# Shaping an antibody against a helical face of holo-[acyl-carrier-protein] synthase

How can an antibody cover exposed nonpolar side chains while satisfying the charged groups scattered among them? That is the problem at this mostly helical site on holo-[acyl-carrier-protein] synthase from Leuconostoc citreum, where leucines and phenylalanines lie beside arginines, lysine and acidic residues. All structures and binding outcomes here come from a model, and none has been measured.

Target sequence: MIIGIGNDTEAISRVGQIVARQTKFMDSILTPAEREQALERKGKHFHEFVAGRFSAKEAFSKATGYGIGEKVHWHDIEILNEPNGRPIMQVKNFRYKTYVAITHSGDFVNTVVIIERLTILERLSLKFFPKRGVL

Starting antibody Fv: VH: EVQLQQSGPELVKPGASVKVSCKASGYTITHSQTYWVKQSHGKSLEWIGYINTVVDAFSYNQKFKGKATLTVDKSSSTAFMHLNSLTSEDSAVYYCARDVIGKTPSKEYWGQGTSVTVSS VL: DIVLTQSPASLAVSLGQRATISCKASQSVKLFGIHLLNWYQQKPGQPPKLLIYAASTRASAIPARFSGSGSGTDFTLNIHPVQEEDAATYYCQQDSSEVATFGGGTKLEIK

Folding the sequences together gives this model.
Amino acid sequence: MIIGIGNDTEAISRVGQIVARQTKFMDSILTPAEREQALERKGKHFHEFVAGRFSAKEAFSKATGYGIGEKVHWHDIEILNEPNGRPIMQVKNFRYKTYVAITHSGDFVNTVVIIERLTILERLSLKFFPKRGVL
Amino acid sequence: EVQLQQSGPELVKPGASVKVSCKASGYTITHSQTYWVKQSHGKSLEWIGYINTVVDAFSYNQKFKGKATLTVDKSSSTAFMHLNSLTSEDSAVYYCARDVIGKTPSKEYWGQGTSVTVSS
Amino acid sequence: DIVLTQSPASLAVSLGQRATISCKASQSVKLFGIHLLNWYQQKPGQPPKLLIYAASTRASAIPARFSGSGSGTDFTLNIHPVQEEDAATYYCQQDSSEVATFGGGTKLEIK
């Protein structure tokens, strides 16, 4: 059962100007693993990646109804690309499934996050075979 | 370790120009930017502007538009600030600084400062 | 431009005591949920040294006696316990807008 949905739109050029000017913003938003993936990219692709991750975390916040820094902090949310380029969101100490979609067009990134209740079987799997080293 | 070495002190007359250099050593940096700061004697710091040639981005404080020009020579890892039409109000210590992005939390590096004295 | 007002302009603190420095911004320095307010230490003849970024995060190799707090427009740097090497001028700085700005500075002296 879907229990939350959120979306966000962010200007890539605006995020890029801030990141290009100061790295401390990026350190505050991105996890170490996200920073590693960002650094694999250059030029506008680097800015697109950072804007996409920031926007996806904002969409997660909207899907929960809580601001980041209340119950979940920036580094508790991690979005990493699989080898095929698909983004996967994982959230530390979060008992629900998360789904993320990230797309860009022109100077904008658009993100959607869906939060879904775990099934009974999935809840039992986490209880007896915990695999949470990442969120 | 990254070190930023700035050019030496300048004593110049009103109306002259100066070009301050800031050379990075230690390693090549792919995701960084250079910014410049002015500090008049006994006063606070003023941000002049930044330049990031990796993504062709720059911005200037309006107070310094037309006064300062920021450039980078990528082949020598050297940033430059050109100050034109100098007056006594331009007498200050000028610092370059670089923000560097890495796998660990980013580091900020500062040059030692360049004293510019404008006197008749 | 965002104006940063520091107080006090100077203070003298005994060794081992607490130094508290205030920085007030003319408008919010919050950008994308991050308070982009930094604290710098500067000793005579030296460049500024970053102490605290994003209001409360200590920079690399900065001792735990330095702490930052605050949100929105009101920020504080605390130094406790104060040591002799802490004698310096302290600046707050914001870079949440297109033009970064610095506070006027607070000179800390050790009695």

Numbering runs sequentially along each chain. Antibody residues are labelled heavy or light, and each variant is compared with the parent sequence, the best design up to that point.

## Around target Thr23 and Lys24

What does heavy Ile101Leu + light Ser96Glu do?

Prediction: Computed binding is about unchanged, so the parent sequence stays. In heavy CDR-H3, leucine covers target Thr23, Met26 and Leu39 just as its isomer does. Light Glu96, in CDR-L3, hydrogen-bonds to target Arg21 through backbone, without forming a salt bridge, while light Asp95 loses its hydrogen bond to target Gln22.

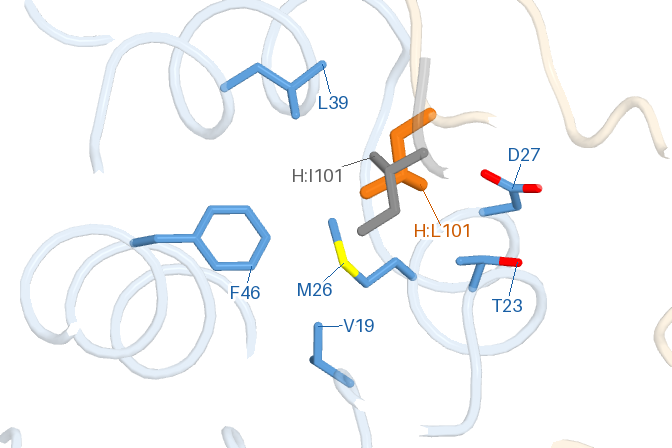
Heavy Ile101Leu near target Thr23, Met26 and Leu39, with the old side chain gray, the new one orange and target residues blue. Throughout, dashed lines are the polar contacts of just the one model drawn; a bond that most other predictions lack is treated as absent in the text.

How does the framework substitution light Tyr53Gly fare?

Prediction: The variant is less likely to bind, by the model, and is set aside. The tyrosine rests against target Lys24, and a ring suits lysine's long hydrocarbon stem. Glycine offers no such surface, but the model cannot place this variant reliably, so that explanation is tentative.

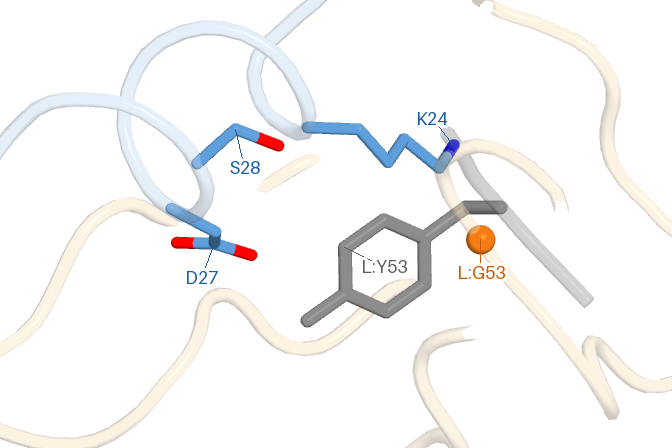
Light Tyr53Gly with target Lys24, Asp27 and Ser28.

What happens with heavy Gln33Leu, in CDR-H1?

Prediction: Computed binding goes up sharply, and this becomes the parent sequence. Glutamine touches target Arg21 and hydrogen-bonds to its backbone. Leucine gives up that bond but lies along target Arg21, Gln22 and Thr23, and target Lys24 switches its salt bridge from heavy Asp99 to light Asp95. Polar residues have nonpolar carbons too, and covering them may be worth more here than the hydrogen bond.

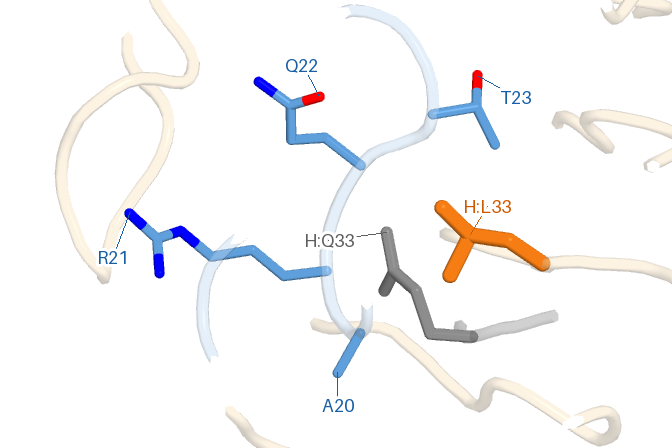
Heavy Gln33Leu beside target Arg21, Gln22 and Thr23.

And light Leu36Val, in CDR-L1?

Prediction: By the model, this variant is far less likely to bind, and it is dropped. Leucine reaches target Gln22 and Phe25, whereas the shorter valine only grazes Gln22. Light Asp95 gains a salt bridge to target Arg21, but heavy-chain contacts with target Thr23 and Phe46 disappear. The lost reach probably unsettles the wider fit.

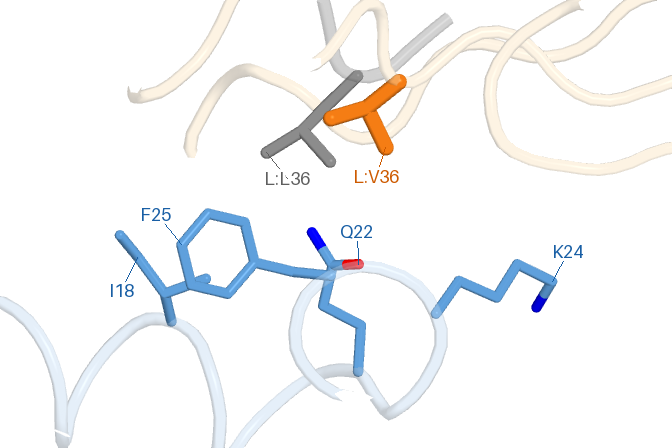
Light Leu36Val with target Gln22, Lys24 and Phe25.

## Beside target Arg35 and Leu39

What follows from heavy Pro105Tyr, in CDR-H3?

Prediction: The model sees little difference, and proline stays. Proline sits against target Arg35, which the tyrosine hardly reaches. Heavy Ser106 gains a hydrogen bond to that arginine while contacts with target Ala20, Thr23 and Phe46 are lost, so the changes may cancel.

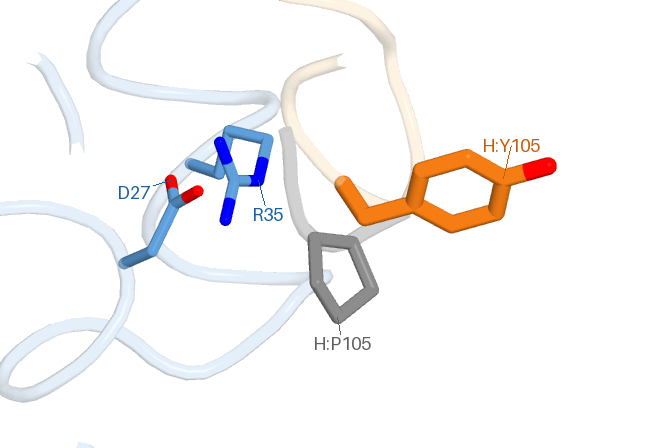
Heavy Pro105Tyr near target Asp27 and Arg35.

Does heavy His31Lys, in CDR-H1, change anything?

Prediction: Computed binding holds level, and the substitution is not kept. Histidine touches target Leu39, while the flexible lysine finds no lasting partner. That histidine contact seems to contribute little.

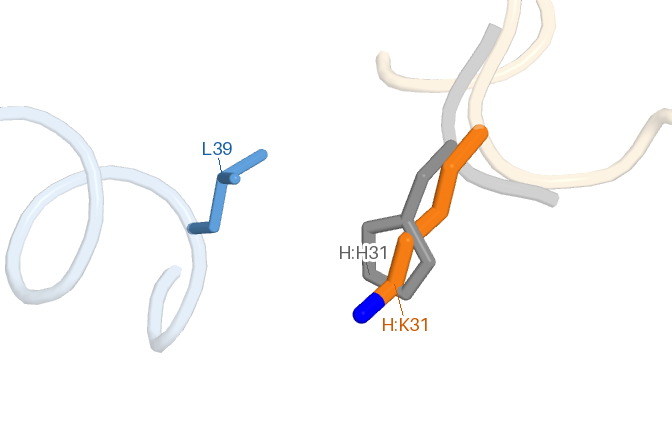
Heavy His31Lys near target Leu39.

## The nonpolar patches

What is the effect of light Phe32Leu, in CDR-L1?

Prediction: The variant is more likely to bind, by the model, and becomes the parent sequence. Leucine keeps the ring's contacts with target Arg14, Ile18, Phe25 and Phe54 but releases Glu10 and Val15. Light Leu36 also comes against target Lys24. A smaller nonpolar group may settle better into this patch, despite touching less of it.

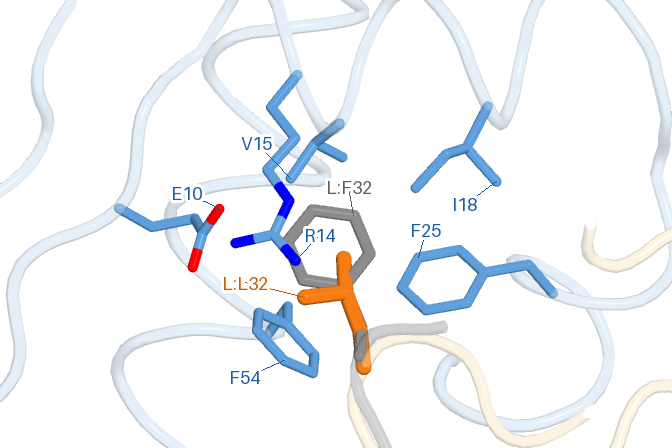
Light Phe32Leu among target Arg14, Ile18, Phe25 and Phe54.

What about heavy Val54Phe + heavy Ile101Tyr?

Prediction: Computed binding goes up, and both substitutions are carried forward. In CDR-H2, heavy Val54 has no consistent contact, whereas phenylalanine reaches target Leu39 and Phe46. Heavy Tyr101 retains target Thr23, Met26 and Leu39, adds Phe46 and hydrogen-bonds to the backbone of Val19. The rings plausibly cover this greasy surface more fully, though neither is tested alone, so the credit cannot be divided.

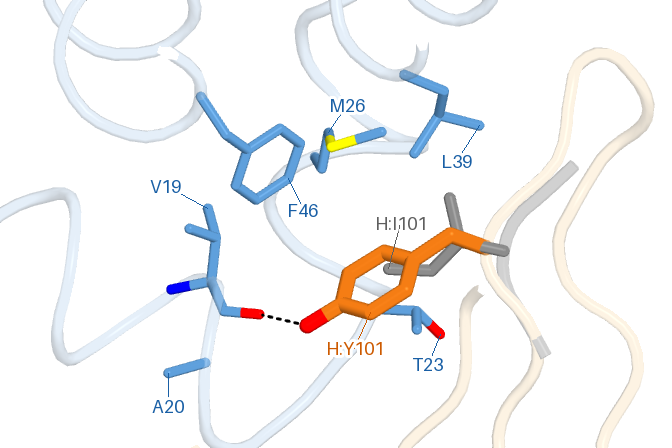
Heavy Ile101Tyr with target Val19, Thr23, Met26, Leu39 and Phe46.

Where does light Leu36Trp lead?

Prediction: Computed binding goes down, so leucine remains. Tryptophan keeps target Lys24 and Phe25 and adds Gln22, but heavy-chain contacts with target Leu39, Phe46 and His47 are lost. Its bulk may shift the antibody's seating. Since valine also fares worse, this position appears to need an intermediate size.

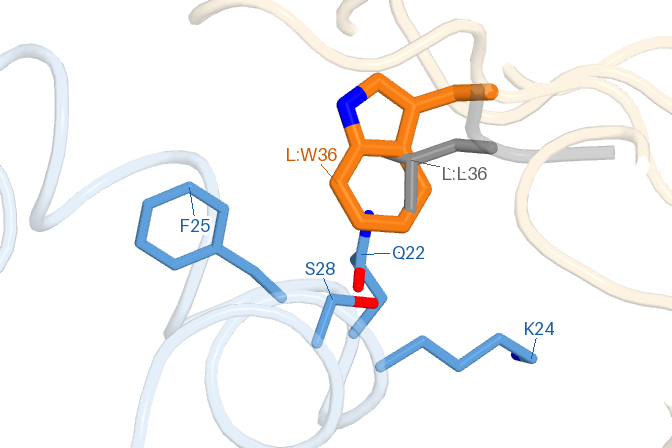
Light Leu36Trp beside target Gln22, Lys24 and Phe25.

## The polar contacts and their neighbours

What does heavy Thr104Glu bring to CDR-H3?

Prediction: The variant is about as likely to bind as the parent sequence, which stays. Threonine and glutamate both merely brush target Arg35. An opposite charge is available, but no salt bridge forms.

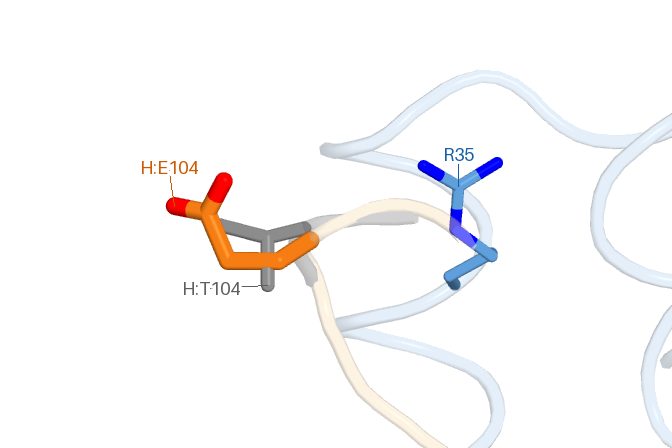
Heavy Thr104Glu near target Arg35.

How does the model respond to heavy His31Arg?

Prediction: Computed binding hardly moves, and histidine is retained. In the current parent sequence, histidine both touches target Leu39 and hydrogen-bonds to its backbone. Arginine does the same, so it appears interchangeable here.

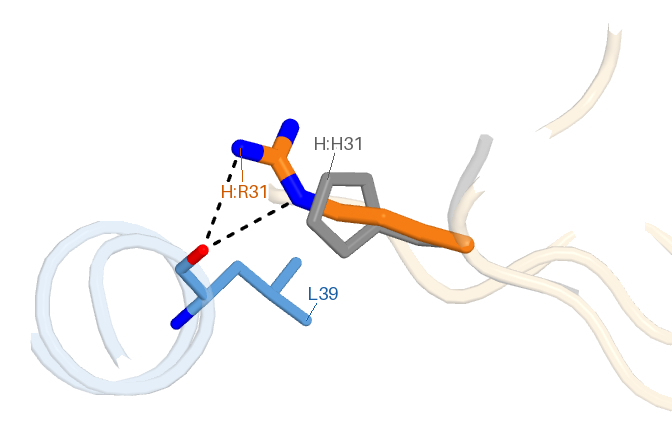
Heavy His31Arg beside target Leu39.

And the combination heavy His31Arg + light Leu36Trp?

Prediction: It is less likely to bind, by the model, and is discarded. Arginine keeps only the hydrogen bond to target Leu39. Tryptophan again adds target Gln22, while light Ile34 loses target Ser28 and Trp74. The single variants point to tryptophan as the likely cause.

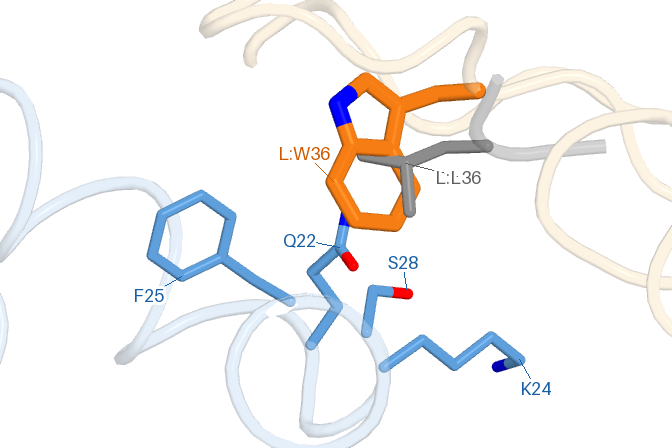
Light Leu36Trp with target Gln22, Lys24, Phe25 and Ser28.

What comes of heavy Asp99Gly, in CDR-H3?

Prediction: Computed binding stays much the same, and the parent sequence stands. Aspartate touches target Thr23 and, in this parent, again forms a salt bridge with Lys24. Glycine loses the bridge and scarcely meets Thr23. Heavy Glu108 and light Asp95 also pair with that lysine, which may make this acid dispensable.

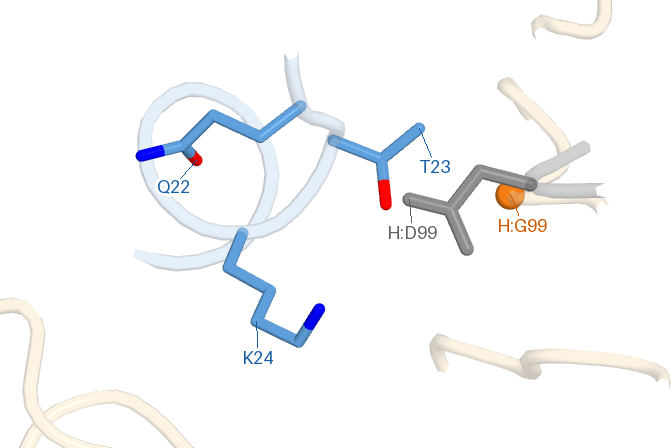
Heavy Asp99Gly near target Thr23 and Lys24.

What results from heavy Gly102Thr + heavy Thr104Glu?

Prediction: There is no clear change in computed binding, and neither is kept. The backbone hydrogen bond from heavy Gly102 to target Arg35 gives way to glancing threonine contacts with Arg35 and Leu39, and the glutamate remains peripheral. Heavy Lys103 gains contact with target Glu36, perhaps compensating.

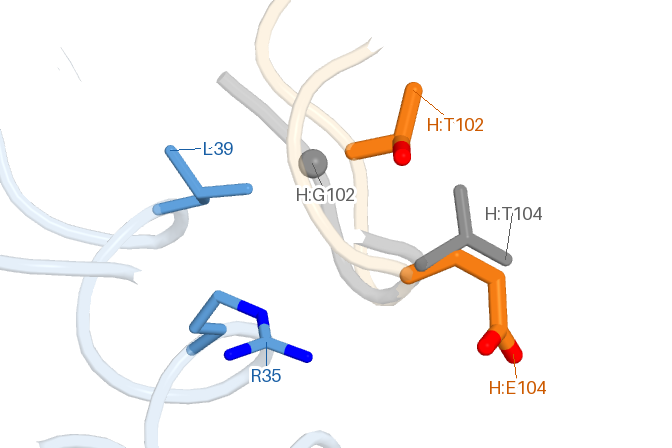
Heavy Gly102Thr + heavy Thr104Glu near target Arg35 and Leu39.

How about heavy His31Lys + heavy Asp99Asn?

Prediction: The model rates this variant level with the parent sequence, which is retained. Lysine keeps the hydrogen bond to target Leu39's backbone but not the snug contact. Neutral asparagine still touches target Thr23 but cannot form the Lys24 salt bridge. This agrees with the tolerance already seen at both positions.

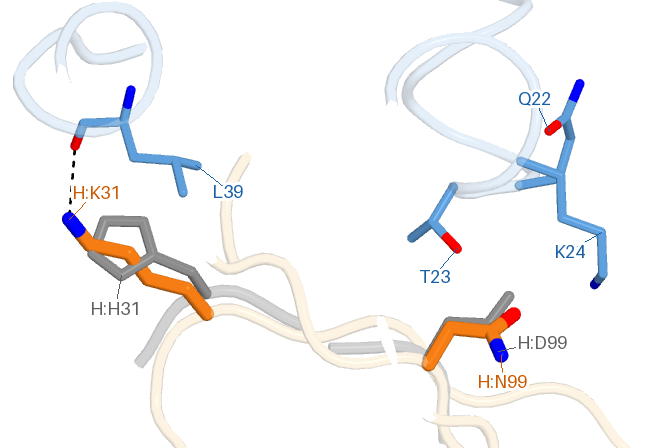
Heavy His31Lys + heavy Asp99Asn with target Thr23, Lys24 and Leu39.

What does light Ser97Leu do in CDR-L3?

Prediction: Binding looks about equally likely, by the model, and serine stays. Both residues hydrogen-bond to target Arg21 through backbone, which probably explains why the side chain matters little. Light Asp95 loses its salt bridge to target Lys24 without evident cost.

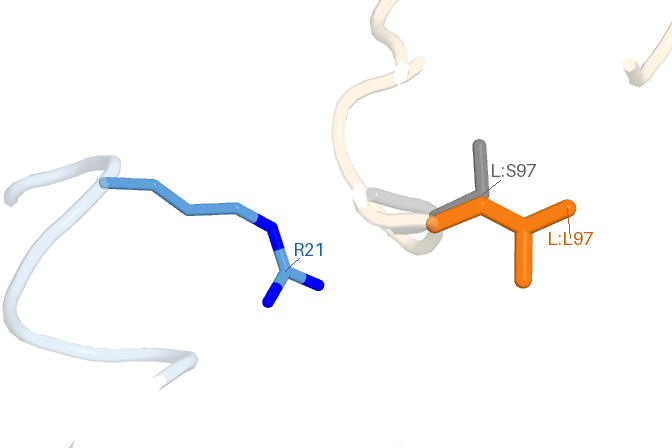
Light Ser97Leu beside target Arg21.

## The whole interface

The best design carries heavy Gln33Leu + heavy Val54Phe + heavy Ile101Tyr + light Phe32Leu. By the model, it is far more likely to bind than the starting antibody, and its interface is predicted with confidence.

Final sequence: VH: EVQLQQSGPELVKPGASVKVSCKASGYTITHSLTYWVKQSHGKSLEWIGYINTFVDAFSYNQKFKGKATLTVDKSSSTAFMHLNSLTSEDSAVYYCARDVYGKTPSKEYWGQGTSVTVSS VL: DIVLTQSPASLAVSLGQRATISCKASQSVKLLGIHLLNWYQQKPGQPPKLLIYAASTRASAIPARFSGSGSGTDFTLNIHPVQEEDAATYYCQQDSSEVATFGGGTKLEIK

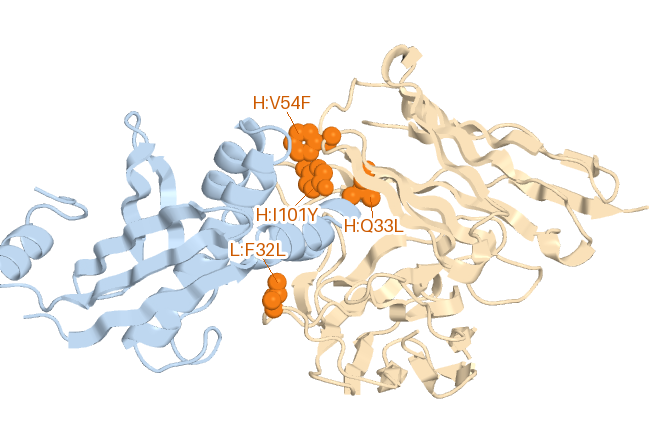
The whole final complex, with the target pale blue, the antibody pale orange and side chains that differ from the start as orange spheres.

So what does this target want? The predictions favor nonpolar side chains of the right size. Leucine suits heavy 33 against target Arg21 and Gln22, light 32 against target Ile18, Phe25 and Phe54, and light 36 against target Lys24 and Phe25. Heavy Phe54 and heavy Tyr101 are favored as a pair over target Leu39 and Phe46, with the tyrosine also bonding to the target backbone. Light Tyr53 appears worth keeping beside target Lys24.

Acidic residues surround target Lys24 in the modelled complex, but the one at heavy 99 can be spared. The substitutions tried at heavy 31, 102, 104 and 105 and light 96 and 97 bring no predicted gain, including the added charges. The predictions argue against stripping light 53 to glycine, and against either shortening light 36 to valine or enlarging it to tryptophan.